# A minibinder for a PEGA domain-containing protein from Myroides

The binder covers a two-part surface on its target, a PEGA domain-containing protein from Myroides. One part is a mostly hydrophobic helical stretch, and the other is a group of neighboring loops rich in charged and polar side chains.

Target sequence: MAQLIVRRKKAVVDRNRNYSVFLDGDKIALIPNGEELTFNINAGKHIISAKVDWNSSNAIVFEVQENDIIHFTLSTANPFSAIYYTLVKPNKYLKFKLHSITK

Starting binder, 94 residues: SRTARRIAALLARHADVFERALSDYFGRPVDLELSALALDMLAGAAEEAARQGGLTADQLIRRAVTAILRFFGVDDDDIKERLVDYFQREYRRQ

The predicted pose of the binder on its target:
Amino acid sequence: MAQLIVRRKKAVVDRNRNYSVFLDGDKIALIPNGEELTFNINAGKHIISAKVDWNSSNAIVFEVQENDIIHFTLSTANPFSAIYYTLVKPNKYLKFKLHSITK
Amino acid sequence: SRTARRIAALLARHADVFERALSDYFGRPVDLELSALALDMLAGAAEEAARQGGLTADQLIRRAVTAILRFFGVDDDDIKERLVDYFQREYRRQ
């Protein structure tokens, strides 16, 4: 087993809304603003993404080995850019970034 | 796009409906200048979204209302759905 850590950066936009986190197509969590969640996952290839309403993040394909700890950050558009992303680029409204991998 | 311009004009004409909903949510009067700025930004974004194609007027209205509420930090789904329903109906009436 490996560990997956997802940290949602604190933001004003959607501060009282939860984002749906998807791993390998399955919803594994609702993540509140500013919180960090940890999961045990199988070694091997995975894909992670997030959604709220009709909006989504980039998808990240990644691979982990046994006892790896992989850490992603999930961020939201600021209020001004949220107008643009909500209307024009709904699949870039949320952003996943790789923070670290610990072996 | 004519649809995006009609929607933006509709939202601007009924800015008081947004102001009332926002004031009720926050429990205090809302600054109209921020609402006017958001509506100006919304009009530009709605034009671009409509130009890309693939959106019905109902979908564009839903995106526009959601964008305004996100800008002001309103995350109440009941308020969102009531405003969406109101503007979708008003759009069909004109």

All structures and binding outcomes here are computed rather than measured.

Binder helices 2 and 3 lie against the target's helical stretch, from P79 to V88. Helix 3, the following loop and helix 4 meet the target loops that carry R17, D53, W54 and Y93. Each design makes one substitution in the best design so far and is compared with it.

## The polar loops and the rim

Q: If binder helix 3 carries R70N, would you expect a stronger or weaker binder?

A: Much weaker, by prediction. The arginine forms a salt bridge with target D53, hydrogen-bonds to target N55, T86 and Y93, and rests against V13 and Y93. With asparagine, the binder cannot be placed reliably. A short, neutral side chain probably cannot reach across this network. R70 stays.

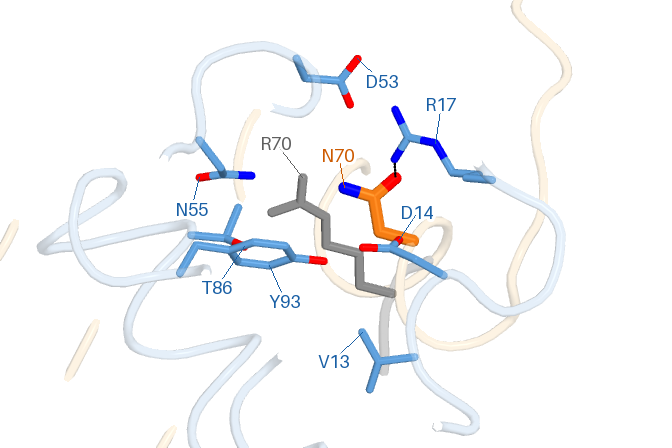
R70N beside target V13, D14, R17, D53, N55, T86 and Y93, with the old side chain in gray, the new one in orange and target residues in blue. Dashes in these pictures mark polar contacts in a single prediction; only those that persist from model to model count as bonds in the text.

Q: What is the predicted effect on binding of Q52W, in binder helix 2?

A: Strongly negative. The glutamine only grazes target V88, yet the tryptophan variant has no dependable modelled position on the target. Losing so slight a contact does not explain this, though the large ring may not fit at the rim. Q52 stays.

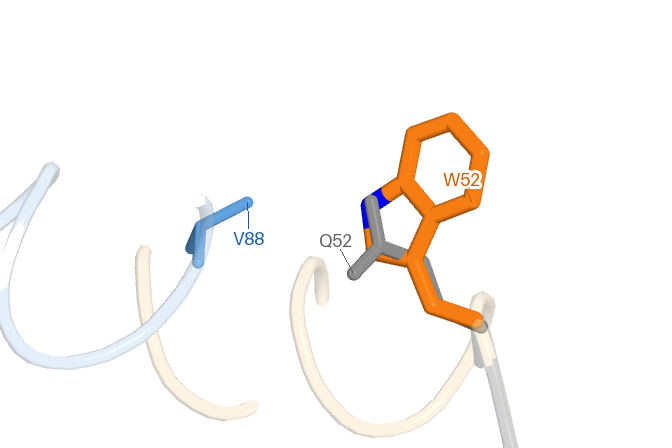
Q52W beside target V88.

Q: Is K80R, in binder helix 4, enhancing, neutral or detrimental for predicted affinity?

A: Enhancing. Both side chains form a salt bridge with target D53 and lie near the positive charge of target R17, so the contacts alone do not separate them. Arginine's broad guanidinium group may meet the aspartate with better geometry. K80R is carried forward.

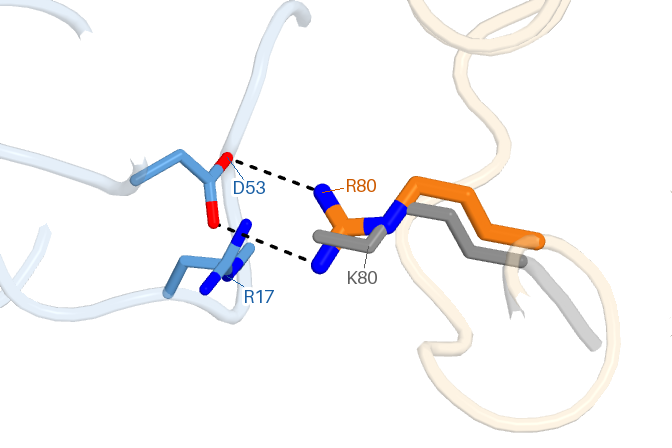
K80R with target R17 and D53.

## The hydrophobic helical stretch

Q: What happens to predicted binding with L42V, in binder helix 2?

A: It likely goes up by a lot. Valine sits against target I83 and L87, just as leucine does. Elsewhere, binder D75 gains a hydrogen bond to the backbone of target R15, and binder R70 comes near the like charge of target R17. The smaller side chain may let the binder settle more comfortably. L42V joins K80R in the best design so far.

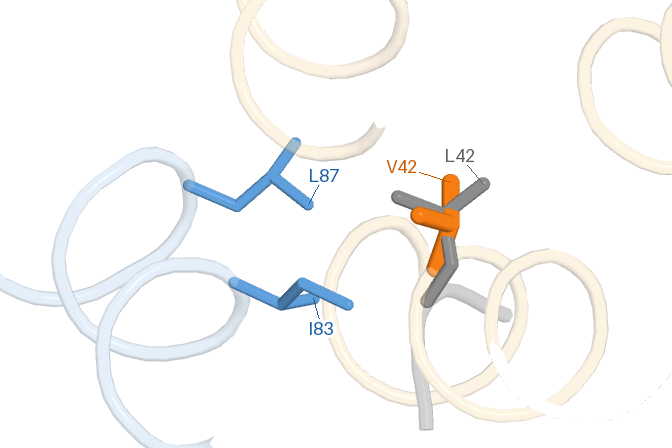
L42V with target I83 and L87.

Q: Does predicted binding rise after A49L, farther along binder helix 2?

A: No, it falls sharply. Alanine fits against target L87 and V88, whereas leucine touches only L87. Binder V42 also loses target L87, and binder E48 loses its hydrogen bond and packing with target Y84. New contacts from binder Y25 to target R15 and from binder R70 to target T86 do not compensate. The added bulk seems to lever helix 2 away, and A49 stays.

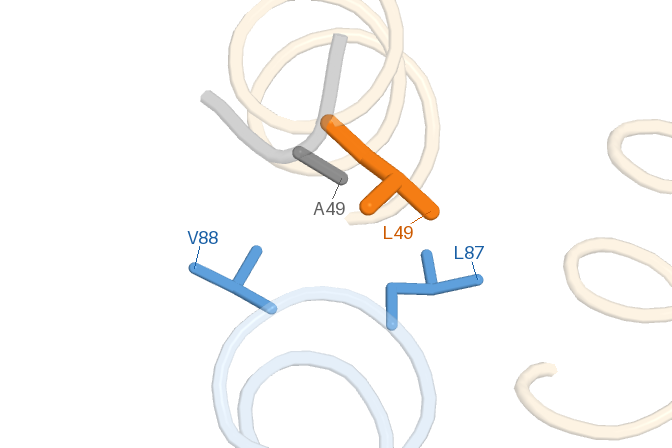
A49L with target L87 and V88.

Q: With F71H in binder helix 3, would you predict a stronger or weaker binder?

A: Neither; predicted binding is comparable to before. Histidine keeps the ring's contacts with target P79, F80 and I83 and adds a hydrogen bond to the P79 backbone. Binder Y25 gains a hydrogen bond to target R15, while binder V42 loses target L87. The polar gains may offset poorer hydrophobic packing. F71 is retained.

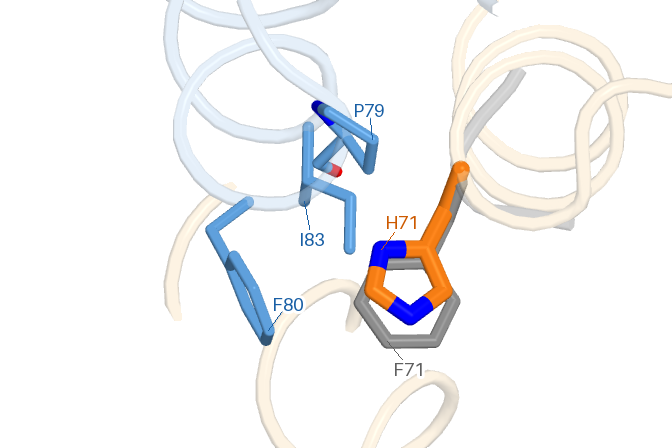
F71H with target P79, F80 and I83.

## Around target D53 and I83

Q: What is the expected effect on binding of R80P, in binder helix 4?

A: Negative. Proline makes no lasting contact with the target, so the salt bridge to target D53 disappears. Removing a positive charge near target R17 apparently does not repay that loss. Proline also lacks a backbone amide hydrogen and may disturb the helix. R80 stays.

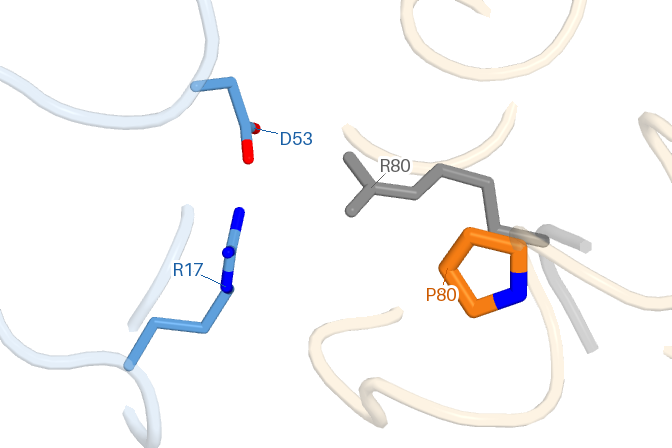
R80P with target R17 and D53.

Q: How would you classify V42F, in binder helix 2, for modelled affinity: enhancing, neutral or detrimental?

A: Highly detrimental. Phenylalanine keeps valine's contact with target I83 but loses L87. Binder E48 parts from target Y84, and binder A49 from target V88. Binder R63 gains contact with target P90, while binder D77 approaches the like charge of target D53. As with A49L, extra bulk appears to displace helix 2. V42 stays.

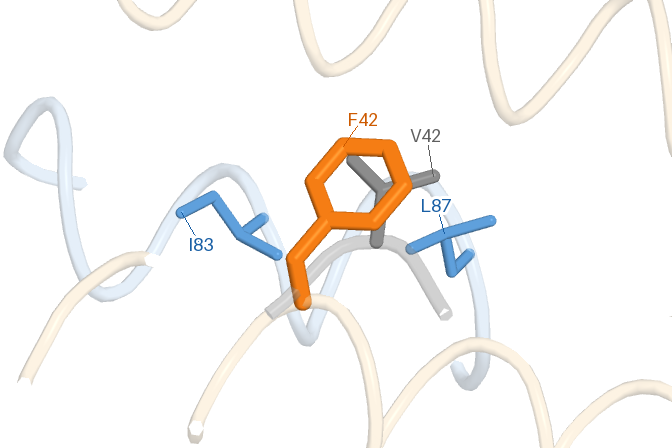
V42F with target I83 and L87.

Q: What is expected to happen to binding with T66M, in binder helix 3?

A: It likely goes down. Methionine lies against target W54 and T86 as threonine does, but the salt bridges from binder D77 to target R17 and from binder R80 to target D53 are lost. The longer side chain may shift the binder enough to draw helix 4 off the loops. T66 stays.

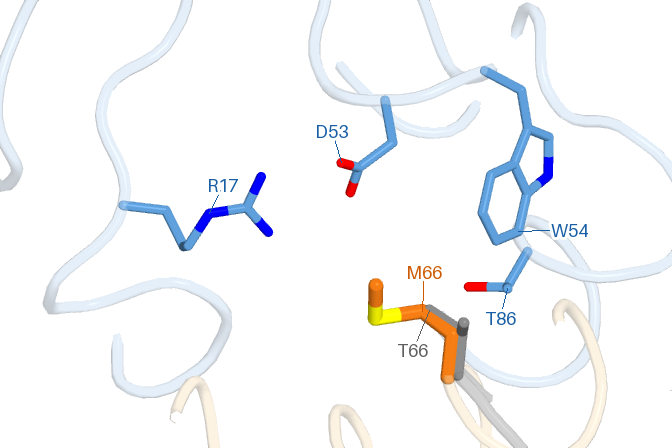
T66M with target R17, D53, W54 and T86.

Q: Does computed binding rise after F71W, in binder helix 3?

A: No, it falls steeply. Tryptophan touches target P79, F80 and I83 like phenylalanine, and the only contact lost is between binder R70 and target V13. That hardly accounts for so large a drop. Since histidine is tolerated here, the site may have room for a single ring but not a fused pair. F71 stays.

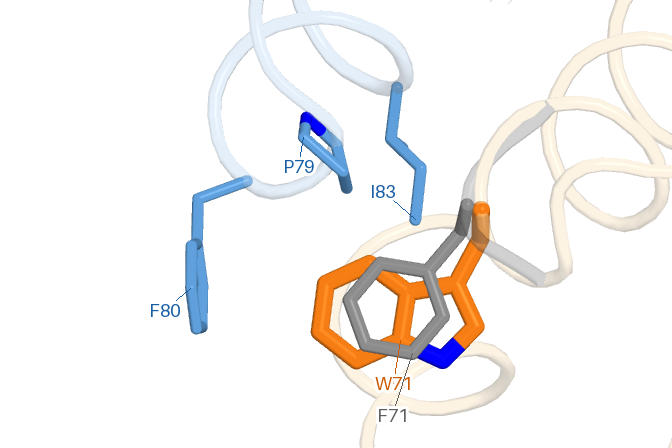
F71W with target P79, F80 and I83.

## Outside the contact surface

Q: If F26H is made in binder helix 1, is the predicted result a stronger or weaker binder?

A: Stronger. Neither residue is in steady contact with the target, so the contacts offer no explanation. An effect on the binder's own fold is possible. F26H is carried forward with L42V/K80R.

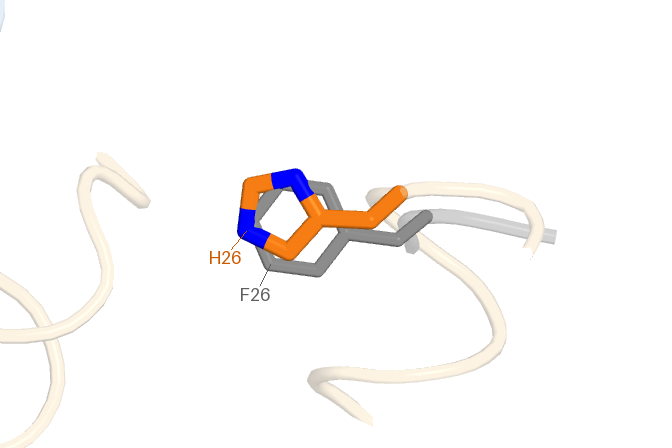
F26H in the binder, with no target residue near enough to draw.

Q: What is the modelled effect on binding of S35Q, in binder helix 2?

A: Neutral. Neither serine nor glutamine consistently reaches the target, and exchanging polar side chains here probably leaves the interface undisturbed. The best design so far keeps S35.

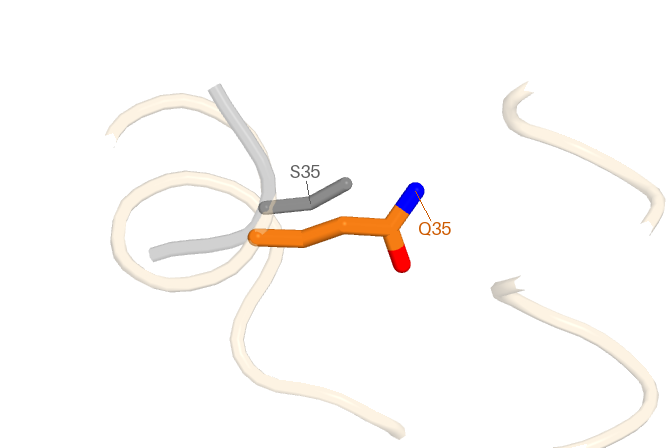
S35Q in the binder, with no target residue close enough to show.

## Where helices 2 and 3 meet the target

Q: Is R70E, in binder helix 3, predicted to be enhancing, neutral or detrimental for affinity?

A: Severely detrimental. No trustworthy bound arrangement emerges, so glutamate's contacts are unknown. It would put a negative charge where arginine pairs with target D53, and it cannot donate arginine's hydrogen bonds to target N55, T86 and Y93. Neutral asparagine also fares badly, which suggests that losing arginine matters even without charge repulsion. R70 stays.

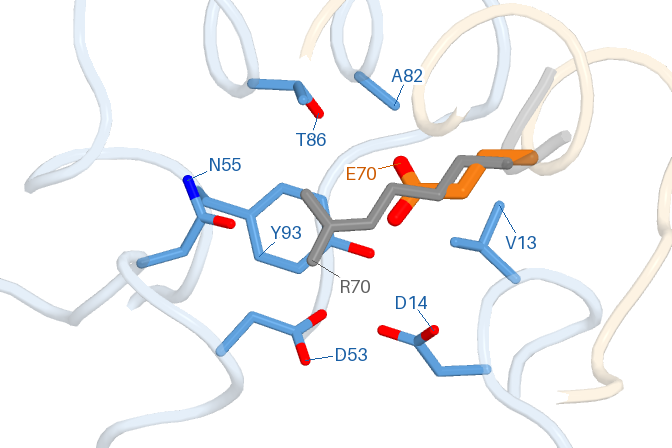
R70E laid onto the earlier design's pose, with target V13, D14, D53, N55, A82, T86 and Y93.

Q: What happens to modelled binding with V42S, in binder helix 2?

A: It likely stays put. Serine only brushes target I83 and L87, which valine packs against. Since both leucine and phenylalanine fare much worse than valine, small size seems to matter more here than hydrophobic contact. V42 is retained.

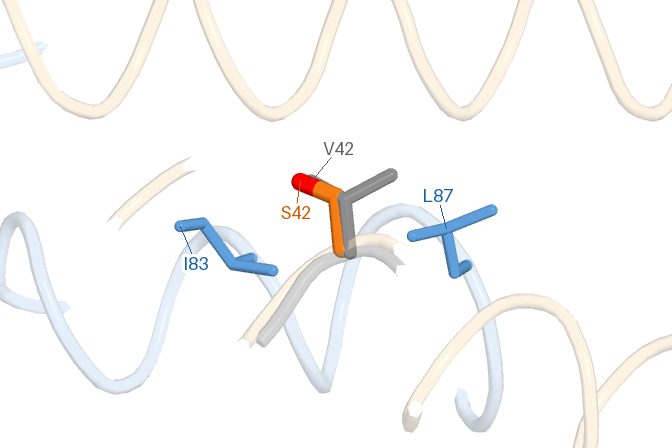
V42S with target I83 and L87.

## Behind and beside the binding face

Q: Is binding expected to rise after F18L, in binder helix 1?

A: No, it stays about flat. Neither side chain holds a contact with the target. Binder E48 loses its hydrogen bond and packing with target Y84, which suggests that this loss alone does not explain the drops with A49L and V42F. F18 stays.

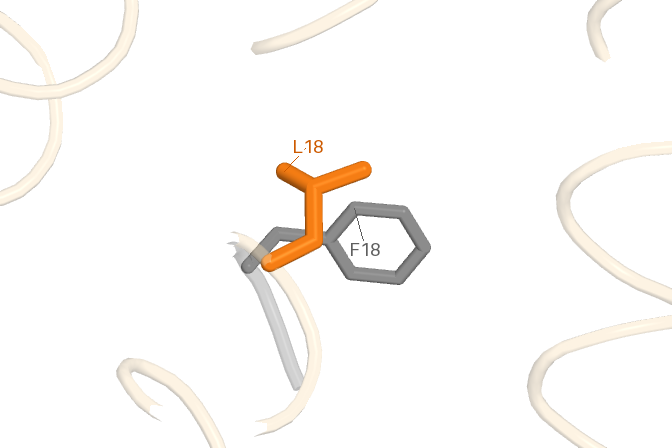
F18L in the binder, with no target residue within drawing range.

Q: Would R51A, in binder helix 2, be expected to give a stronger or weaker binder?

A: Neither; the prediction is about the same. Arginine makes no persistent target contact here, and neither does alanine. Unlike binder R70 and R80, this arginine has no partner across the interface to lose. The substitution is not carried forward.

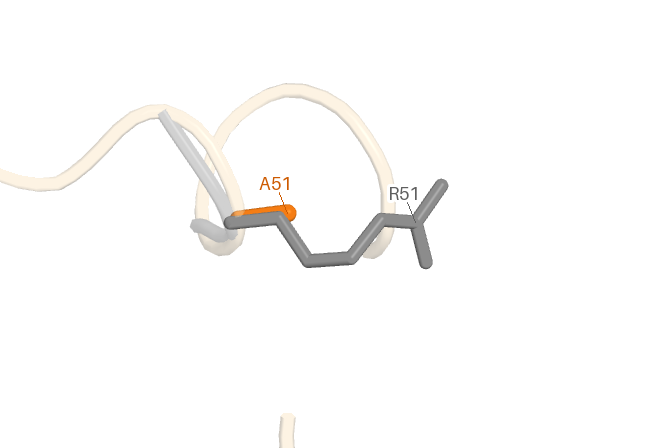
R51A in the binder, with no target residue near enough to appear.

## The whole interface

The best design overall is F26H/L42V/K80R. It ranks far above the start in predicted binding, and its interface is modelled with confidence.

Final sequence: SRTARRIAALLARHADVFERALSDYHGRPVDLELSALALDMVAGAAEEAARQGGLTADQLIRRAVTAILRFFGVDDDDIRERLVDYFQREYRRQ

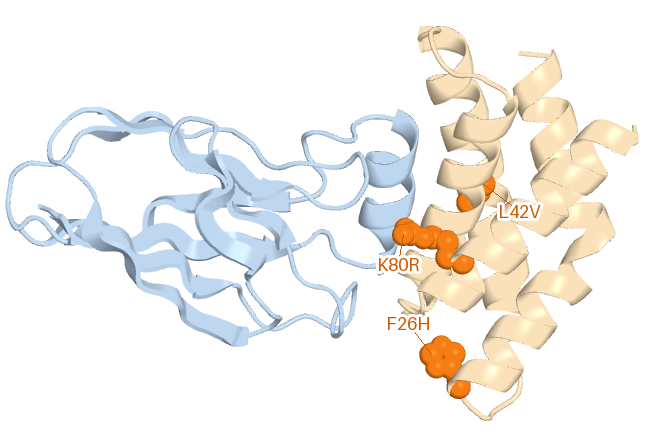
The whole final complex, with the target in pale blue, the binder in pale orange and the side chains that differ from the start as orange spheres.

At the target's loops, the predictions favor arginine at binder positions 70 and 80. Both pair with target D53, and R70 also hydrogen-bonds to target N55, T86 and Y93. Binder D75 and D77 extend this polar network to target R15, N16 and R17, though neither is varied here.

Along the target's hydrophobic stretch, the predictions favor compact binder side chains: valine or serine at 42, alanine at 49, threonine at 66, and a single ring, phenylalanine or histidine, at 71. Away from the contact surface they prefer histidine at binder position 26, for reasons that remain unclear.

They disfavor asparagine or glutamate at binder position 70, proline at 80, and added bulk at 42, 49, 52, 66 or 71. As modelled, this target is best served by long, positive side chains reaching its D53 and modest ones that let the binder's helices lie close against its I83 and L87.